# Design review: a minibinder against cellulose synthase

Target, cellulose synthase: MSKQKLTILQVVPRGGISKRTNQPWEIHTAQCVLEQETSEGKQILVGTINLPNALKDSAPGDYLAEFALQQSMEGKLEPRIVSLVPFGRPTAKPAANANA

Starting binder: SKVEETISLVSEVVYEYGNDADLVLDMLSDIMDEARKALSSEEHIRLTRATIRFLRMLLRQTSDPKFRKAVREAIALMREILREAKRRKAAQ

Folding the sequences together gives this model.
């Protein structure tokens, strides 16, 4: 399974109130940018994808994302986010005399 | 279309929240009620039947007990919705 660079720009909640329980429910949609390597170079795709419930609290930022495919009601194979790992772990080195 | 949008949303709810039966039922109930308001009687009935077929397919393909429980309960909800939809159409 390949990992791809995914930038979350904003997470937008949407939902309603259940008539069954009178409790609110929410789905979290990430507005995002995906970087892909193609035979013609790097390509940038802009779009939305819903966050798994386990990842609903993901902050905007850069991630390495893993995707799996799942079958839709219509029989299509569609992407689902399996994991998000923050990208860009600190690479700045402390200077030998950092802010002395 | 509204049918395609509803199909996508139902699929998302079941796959992403299928380990929480109560949440799935809450979400599907709301989603299907909004679909009923936006679709013709015929479209709503077809969509509800398609949803039942999808849930039965998922039940055949998974062994996870929590997911199976949620899917069984979702099927029961959809069957109730289908019965109500058929009654409304027959009364027209």

All structures and binding effects described here are computed predictions, not experimental measurements.

## The helix 2 aspartates and the edge of helix 3

The first step changes binder aspartate 26 to glutamate and aspartate 30 to leucine. Asp26 hydrogen-bonds to target Ser18 and Thr21 and forms a salt bridge with Arg20, while Asp30 lies against target Trp25 and hydrogen-bonds to it. The model suggests that the pair leaves affinity lower than before. The variant cannot be placed reliably on the target, and this step cannot separate the two mutations. The starting sequence remains the working design.

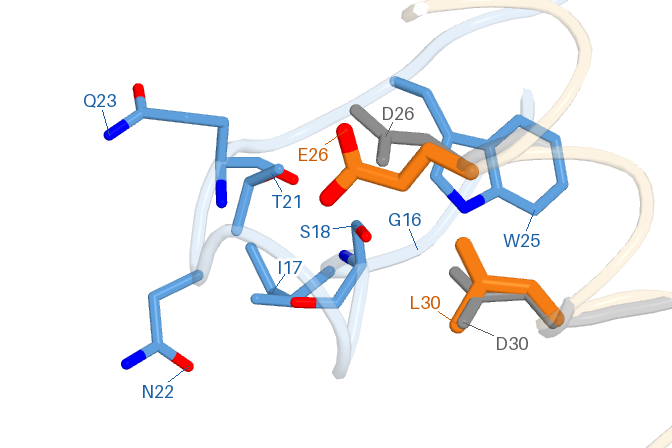
Aspartate 26 to glutamate and aspartate 30 to leucine, overlaid on the earlier pose near target Ser18, Thr21 and Trp25, with old side chains gray, new ones orange and target residues blue. These views use one predicted model apiece and draw its polar contacts as dashes; the discussion ignores those that don't recur across predictions.

On binder helix 3, the next mutation is threonine 51 to leucine. The threonine only grazes target Met73. If this mutation is made, binding is likely to be poorer. No dependable binding geometry emerges to explain the loss, and Thr51 stays.

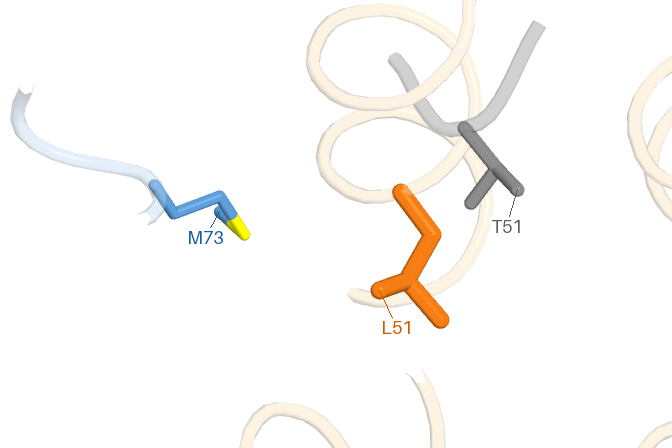
Threonine 51 to leucine, beside target Met73.

Binder aspartate 26 to glutamine, made alone, replaces the partner of target Ser18, Arg20 and Thr21. The mutation is predicted to impair binding. Its placement on the target is again uncertain. Glutamine, like glutamate, is a carbon longer than aspartate and may fit poorly against this loop. Asp26 is retained.

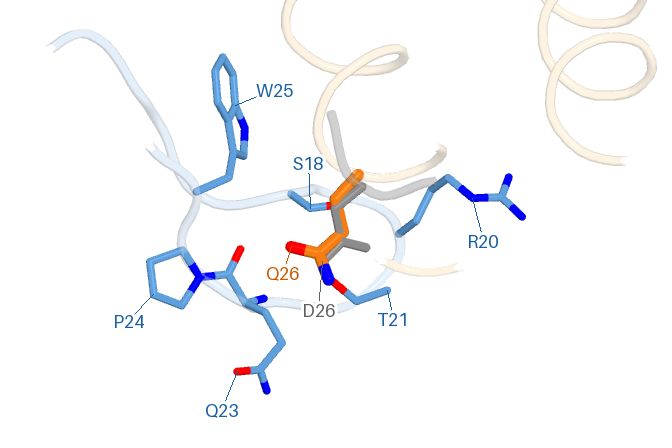
Aspartate 26 to glutamine, with target Ser18, Arg20 and Thr21.

## Helix 1 and its neighbours

Binder glutamate 12 to phenylalanine alters a side chain that rests against target Asn50. In short, predicted binding is far better. The ring keeps that contact and adds target Ile27 and Leu51, while binder Glu16 gains a hydrogen bond to the backbone of target Asn53. The gain could come from covering nonpolar surface or from removing a charge that is costly to bury. Phe12 enters the working design.

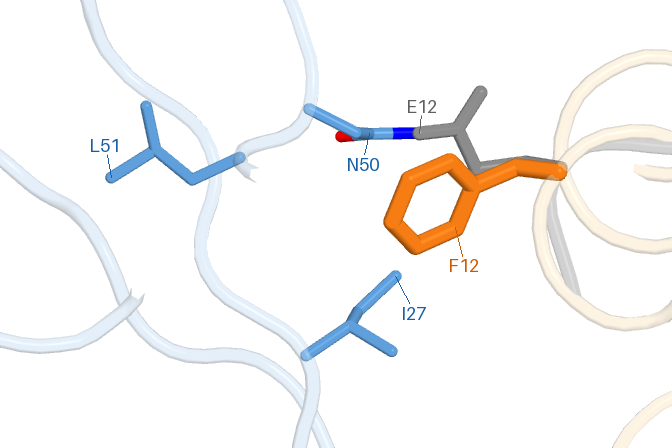
Glutamate 12 to phenylalanine, among target Ile27, Asn50 and Leu51.

Next door, binder serine 11 to glutamate lengthens a residue that scarcely reaches target Ser72 and Met73. There is reason to expect that this makes binding stronger. Glu11 settles against both and hydrogen-bonds to the Met73 backbone, which apparently outweighs its closeness to the like charge of target Glu78. It is carried forward with Phe12.

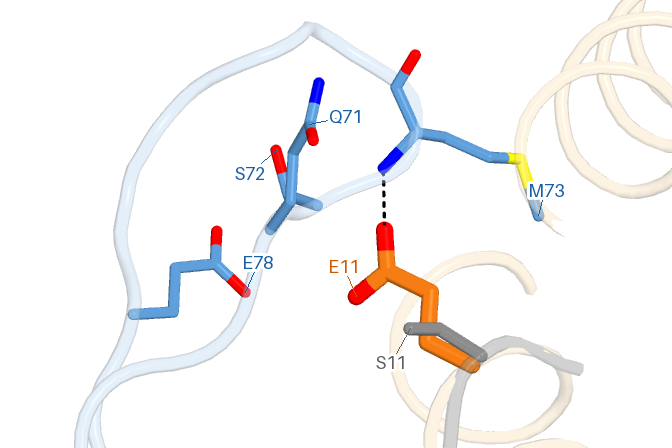
Serine 11 to glutamate, with target Ser72, Met73 and Glu78.

Binder glutamate 16 to methionine replaces a residue that touches target Pro52 and Asn53 and bonds to the latter's backbone. The model suggests that this leaves affinity far lower. Methionine lies against target Pro52 and Arg80 but loses the hydrogen bond, so nonpolar contact seems a poor substitute for the carboxylate. Glu16 stays.

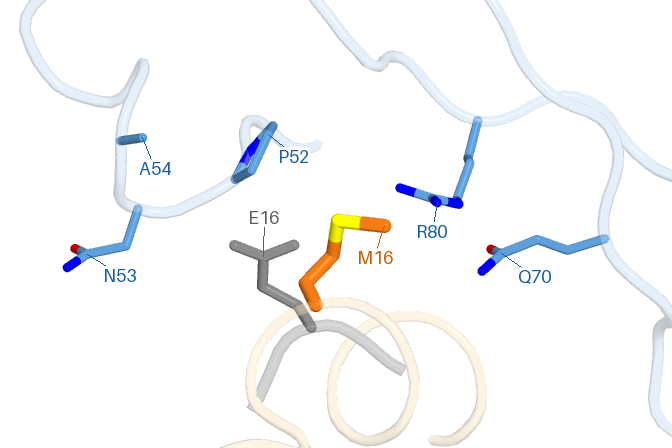
Glutamate 16 to methionine, near target Pro52, Asn53 and Arg80.

Binder tyrosine 15 to phenylalanine removes only a hydroxyl. The tyrosine leans on target Gln70 and hydrogen-bonds to the backbone of Gln71. With this mutation, binding is likely to be poorer. The ring still meets Gln70, which points to the missing hydrogen bond as the cause. Tyr15 is kept.

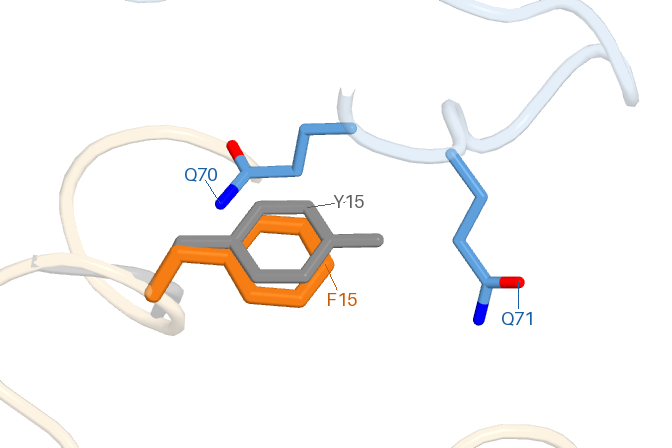
Tyrosine 15 to phenylalanine, beside target Gln70 and Gln71.

Binder phenylalanine 12 to serine takes away the ring that covers target Ile27, Asn50 and Leu51. The mutation is worth a look because it hardly moves predicted binding. Ser12 still touches Ile27, and both it and binder Ser8 hydrogen-bond to Asn50. These bonds may compensate for the ring, or the earlier gain may owe most to removing glutamate. The working design keeps Phe12.

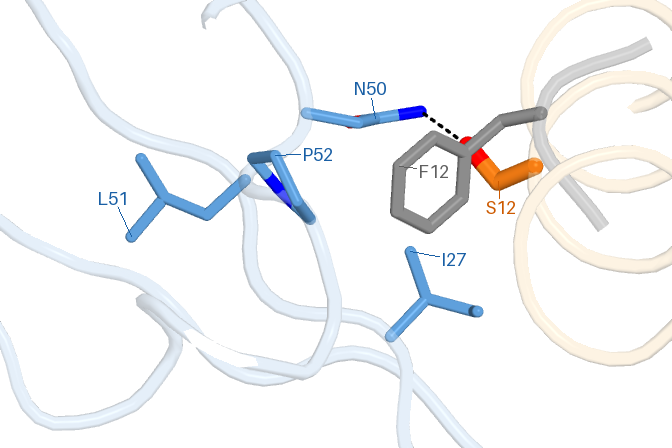
Phenylalanine 12 to serine, with target Ile27, Asn50 and Leu51.

The next step combines binder tyrosine 15 to glycine with isoleucine 31 to tryptophan. Tyr15 engages target Gln70 and Gln71, and Ile31, on helix 2, sits against target Trp25. Summed up, the prediction is far worse. The model finds no trustworthy arrangement of the complex. Glycine removes a side chain and tends to destabilize helices, while tryptophan could crowd Trp25, so either may be responsible. Neither is adopted.

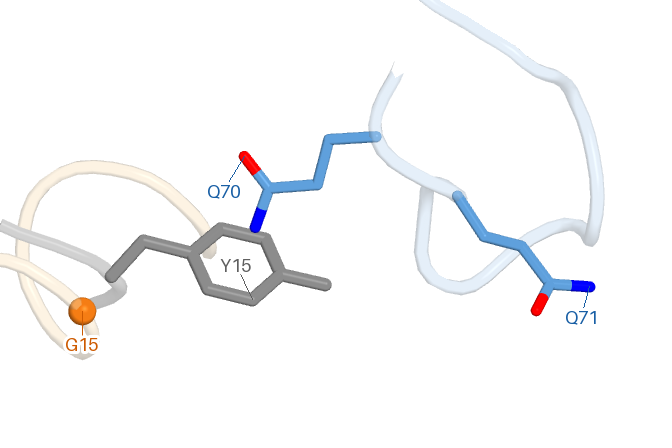
Tyrosine 15 to glycine, near target Gln70 and Gln71.

Binder glutamate 5 to glutamine comes together with phenylalanine 12 to tyrosine. Glu5 has no lasting contact with the target, whereas Phe12 meets its Ile27, Asn50 and Leu51. There is reason to expect much weaker binding from the pair. Gln5 stays out of contact, and Tyr12 keeps the ring's partners while adding a hydrogen bond to the Leu51 backbone. Binder Glu16 loses its packing against target Asn53, but the contacts do not explain so large a drop. Both mutations are set aside.

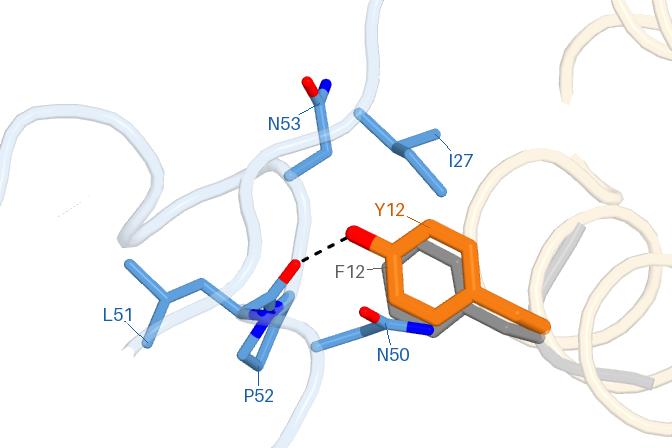
Phenylalanine 12 to tyrosine, among target Ile27, Asn50 and Leu51.

Binder glutamate 16 to glutamine keeps the shape but removes the charge of the residue facing target Pro52 and Asn53. The model suggests that affinity ends up lower. Gln16 touches only Pro52, without the backbone bond to Asn53, implying that a neutral polar group is not enough here. Glu16 remains.

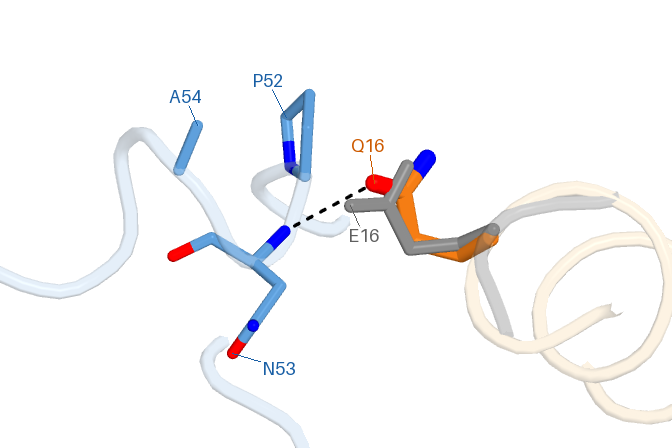
Glutamate 16 to glutamine, beside target Pro52 and Asn53.

Binder tyrosine 15 to glutamine puts a flexible amide in place of the ring and hydroxyl that engage target Gln70 and Gln71. If it is made, binding is likely to be poorer. Gln15 only brushes those residues, so the rigid ring probably both supplies contact and positions the hydroxyl. Tyr15 stays.

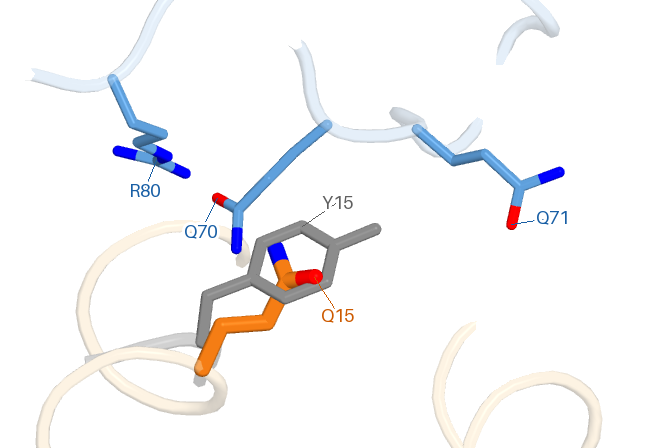
Tyrosine 15 to glutamine, with target Gln70, Gln71 and Arg80.

## Around target Trp25, Met73 and Asn53

On binder helix 2, methionine 27 to asparagine changes a side chain lying against target Trp25. Put briefly, predicted binding is far worse. Asn27 still touches Trp25, though binder Ser29 loses contact with target Arg20. A short polar amide is plausibly a poorer partner for the indole ring than flexible, nonpolar methionine. Met27 is retained.

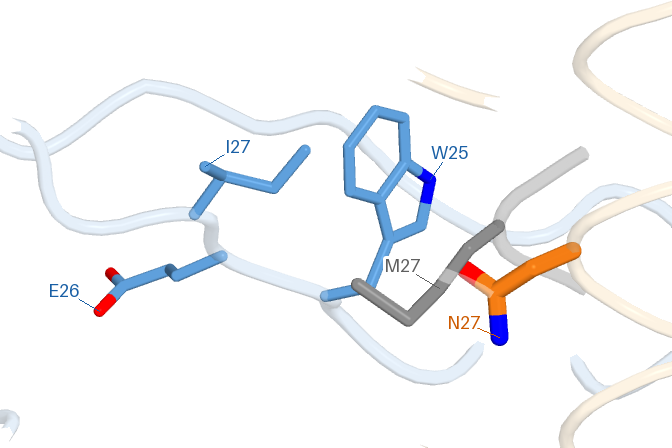
Methionine 27 to asparagine, near target Trp25 and Ile27.

On binder helix 3, alanine 50 to tryptophan and threonine 51 to tyrosine enlarge two residues that just skim target Met73. The expectation is that binding becomes neither stronger nor weaker. Trp50 hydrogen-bonds to target Glu74, Tyr51 finds no consistent partner, and the binder shifts. Its Ile7, Val10 and Glu11 stop packing against Met73, while its Tyr17, Asp22 and Leu23 gain contacts with target Glu26, Arg20 and Trp25, respectively. Gains and losses seem to cancel, and the pair is not carried forward.

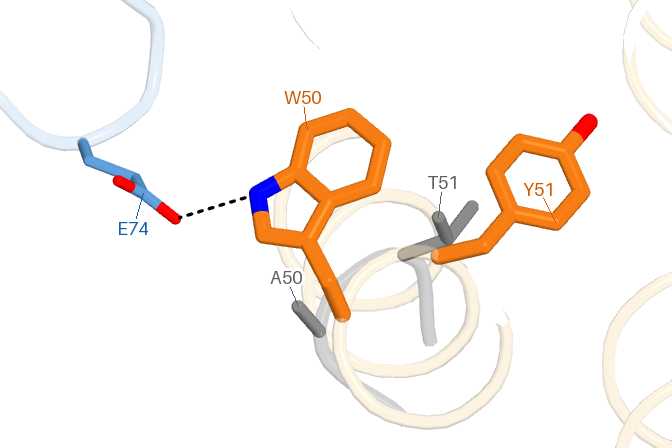
Alanine 50 to tryptophan and threonine 51 to tyrosine near target Glu74, with the old binder overlaid on the new pose.

Binder tyrosine 17 to leucine replaces a helix 1 ring that rests on target Asn53. This mutation is predicted to impair binding severely. Leucine hardly reaches Asn53, and binder Glu16 also leaves it, pairing with target Arg80 instead. The longer aromatic side chain may be needed to hold this part of the helix against the loop. Tyr17 stays.

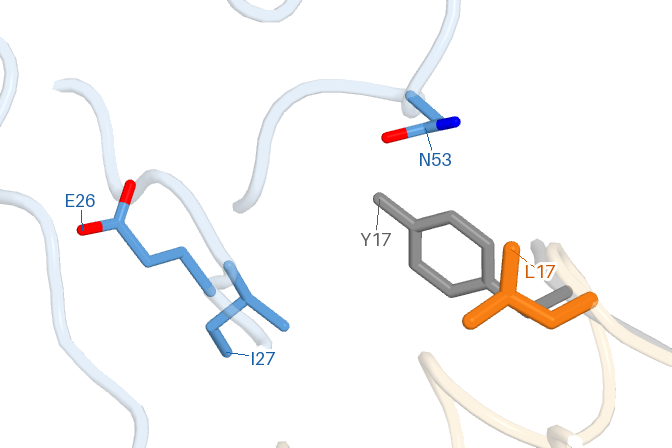
Tyrosine 17 to leucine, with target Glu26, Ile27 and Asn53.

## The polar face of helix 2 and the middle of helix 1

Binder aspartate 26 to alanine removes the group that bonds to target Ser18, Thr21 and Arg20. In a word, the predicted effect is neutral. Ala26 makes only glancing contact with target Ser18 and Trp25. Binder Met27 gains target Ile27, while binder Asp33 loses its salt bridge to target Lys19. The aspartate's bonds apparently add little net benefit, which supports length as the trouble with glutamine. The working design keeps Asp26.

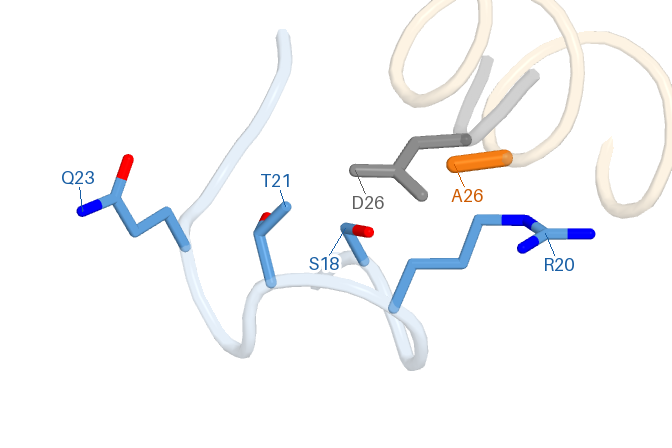
Aspartate 26 to alanine, near target Ser18, Arg20 and Thr21.

Binder aspartate 30 to serine shortens a residue that touches and hydrogen-bonds to target Trp25. The model suggests that this leaves affinity about where it was. Serine preserves both interactions, so a small polar group seems sufficient without the charge. Asp30 remains.

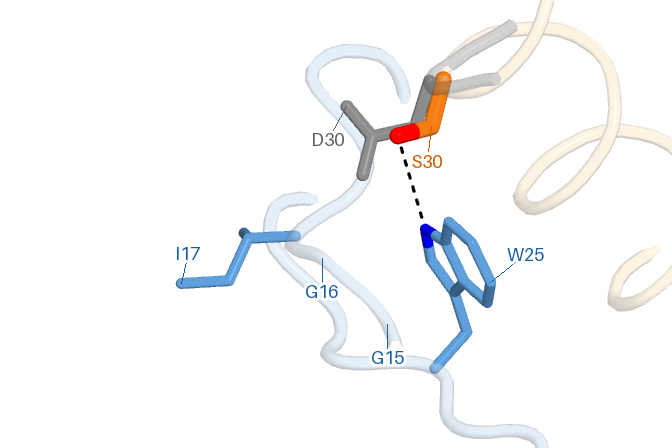
Aspartate 30 to serine, beside target Ile17 and Trp25.

Binder valine 10 to leucine is paired with glutamate 16 to threonine. Val10 contacts target Met73, and Glu16 contacts target Pro52 and Asn53. If both mutations are made, binding is likely to be much poorer. Leu10 still meets Met73, but Thr16 has no stable partner and binder Tyr17 loses Asn53. The other results at position 16 make threonine the likelier cause, although this step does not isolate it. Neither is kept.

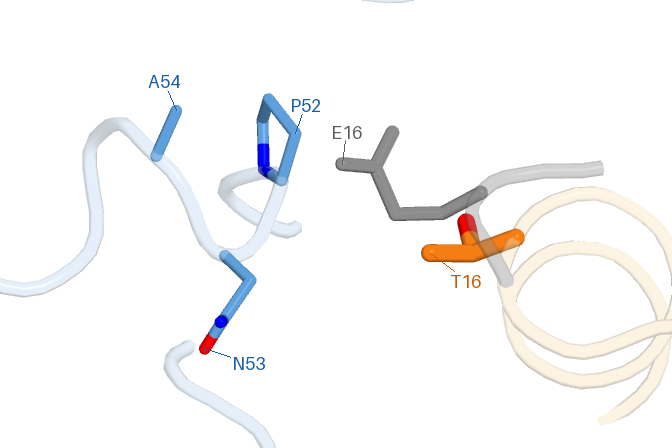
Glutamate 16 to threonine, near target Pro52 and Asn53.

Binder phenylalanine 12 to valine is paired with aspartate 33 to proline. Phe12 covers target Ile27, Asn50 and Leu51, and Asp33 forms a salt bridge with target Lys19. The pair is predicted to improve binding. Val12 keeps Ile27 and Asn50, and Pro33 rests against Lys19. Binder Glu16 trades target Asn53 for a salt bridge with Arg80, binder Tyr17 reaches target Ile27, and the backbone of binder Asp22 bonds to target Arg20. The benefit may lie in this wider readjustment, and neither mutation can be credited alone. Both join the working design.

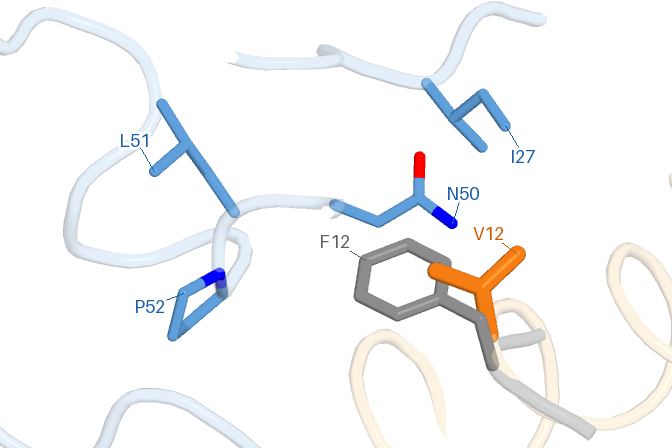
Phenylalanine 12 to valine, among target Ile27, Asn50 and Leu51.

## The interface as a whole

The best design of the series carries serine 11 to glutamate, glutamate 12 to valine and aspartate 33 to proline, and is predicted to bind far better than the start.

Its sequence: SKVEETISLVEVVVYEYGNDADLVLDMLSDIMPEARKALSSEEHIRLTRATIRFLRMLLRQTSDPKFRKAVREAIALMREILREAKRRKAAQ

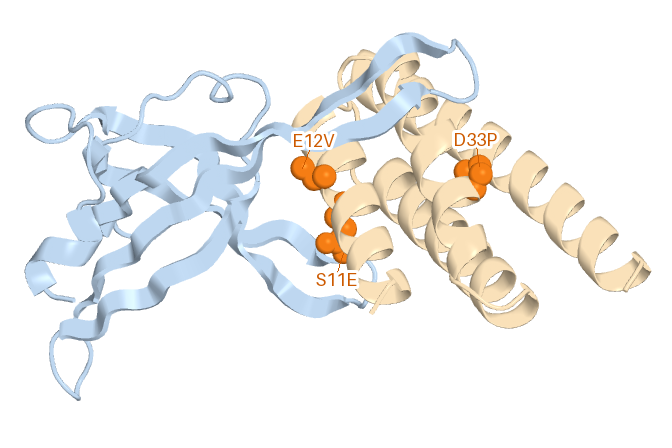
The final complex, with the target pale blue, the binder pale orange and side chains that differ from the start as orange spheres.

On binder helix 1, the predictions favor tyrosine at 15, with its ring on target Gln70 and its hydroxyl available to the Gln71 backbone. They favor glutamate at 16, within reach of target Asn53 or Arg80, tyrosine at 17 against target Asn53 and Ile27, and glutamate at 11 beside target Ser72 and Met73. Position 12 does best uncharged: phenylalanine and serine are comparable, and valine ranks highest when accompanied by Pro33.

On helix 2, they favor nonpolar methionine at 27 against target Trp25. Positions 26 and 30 tolerate smaller, neutral side chains, alanine and serine respectively.

The predictions argue against glutamate at binder position 12, a longer side chain at 26, asparagine at 27, leucine at 51, and every replacement tried at 15, 16 and 17. Tyrosine at 12, leucine at 30 and tryptophan at 31 also warrant caution, though each appears only alongside another mutation.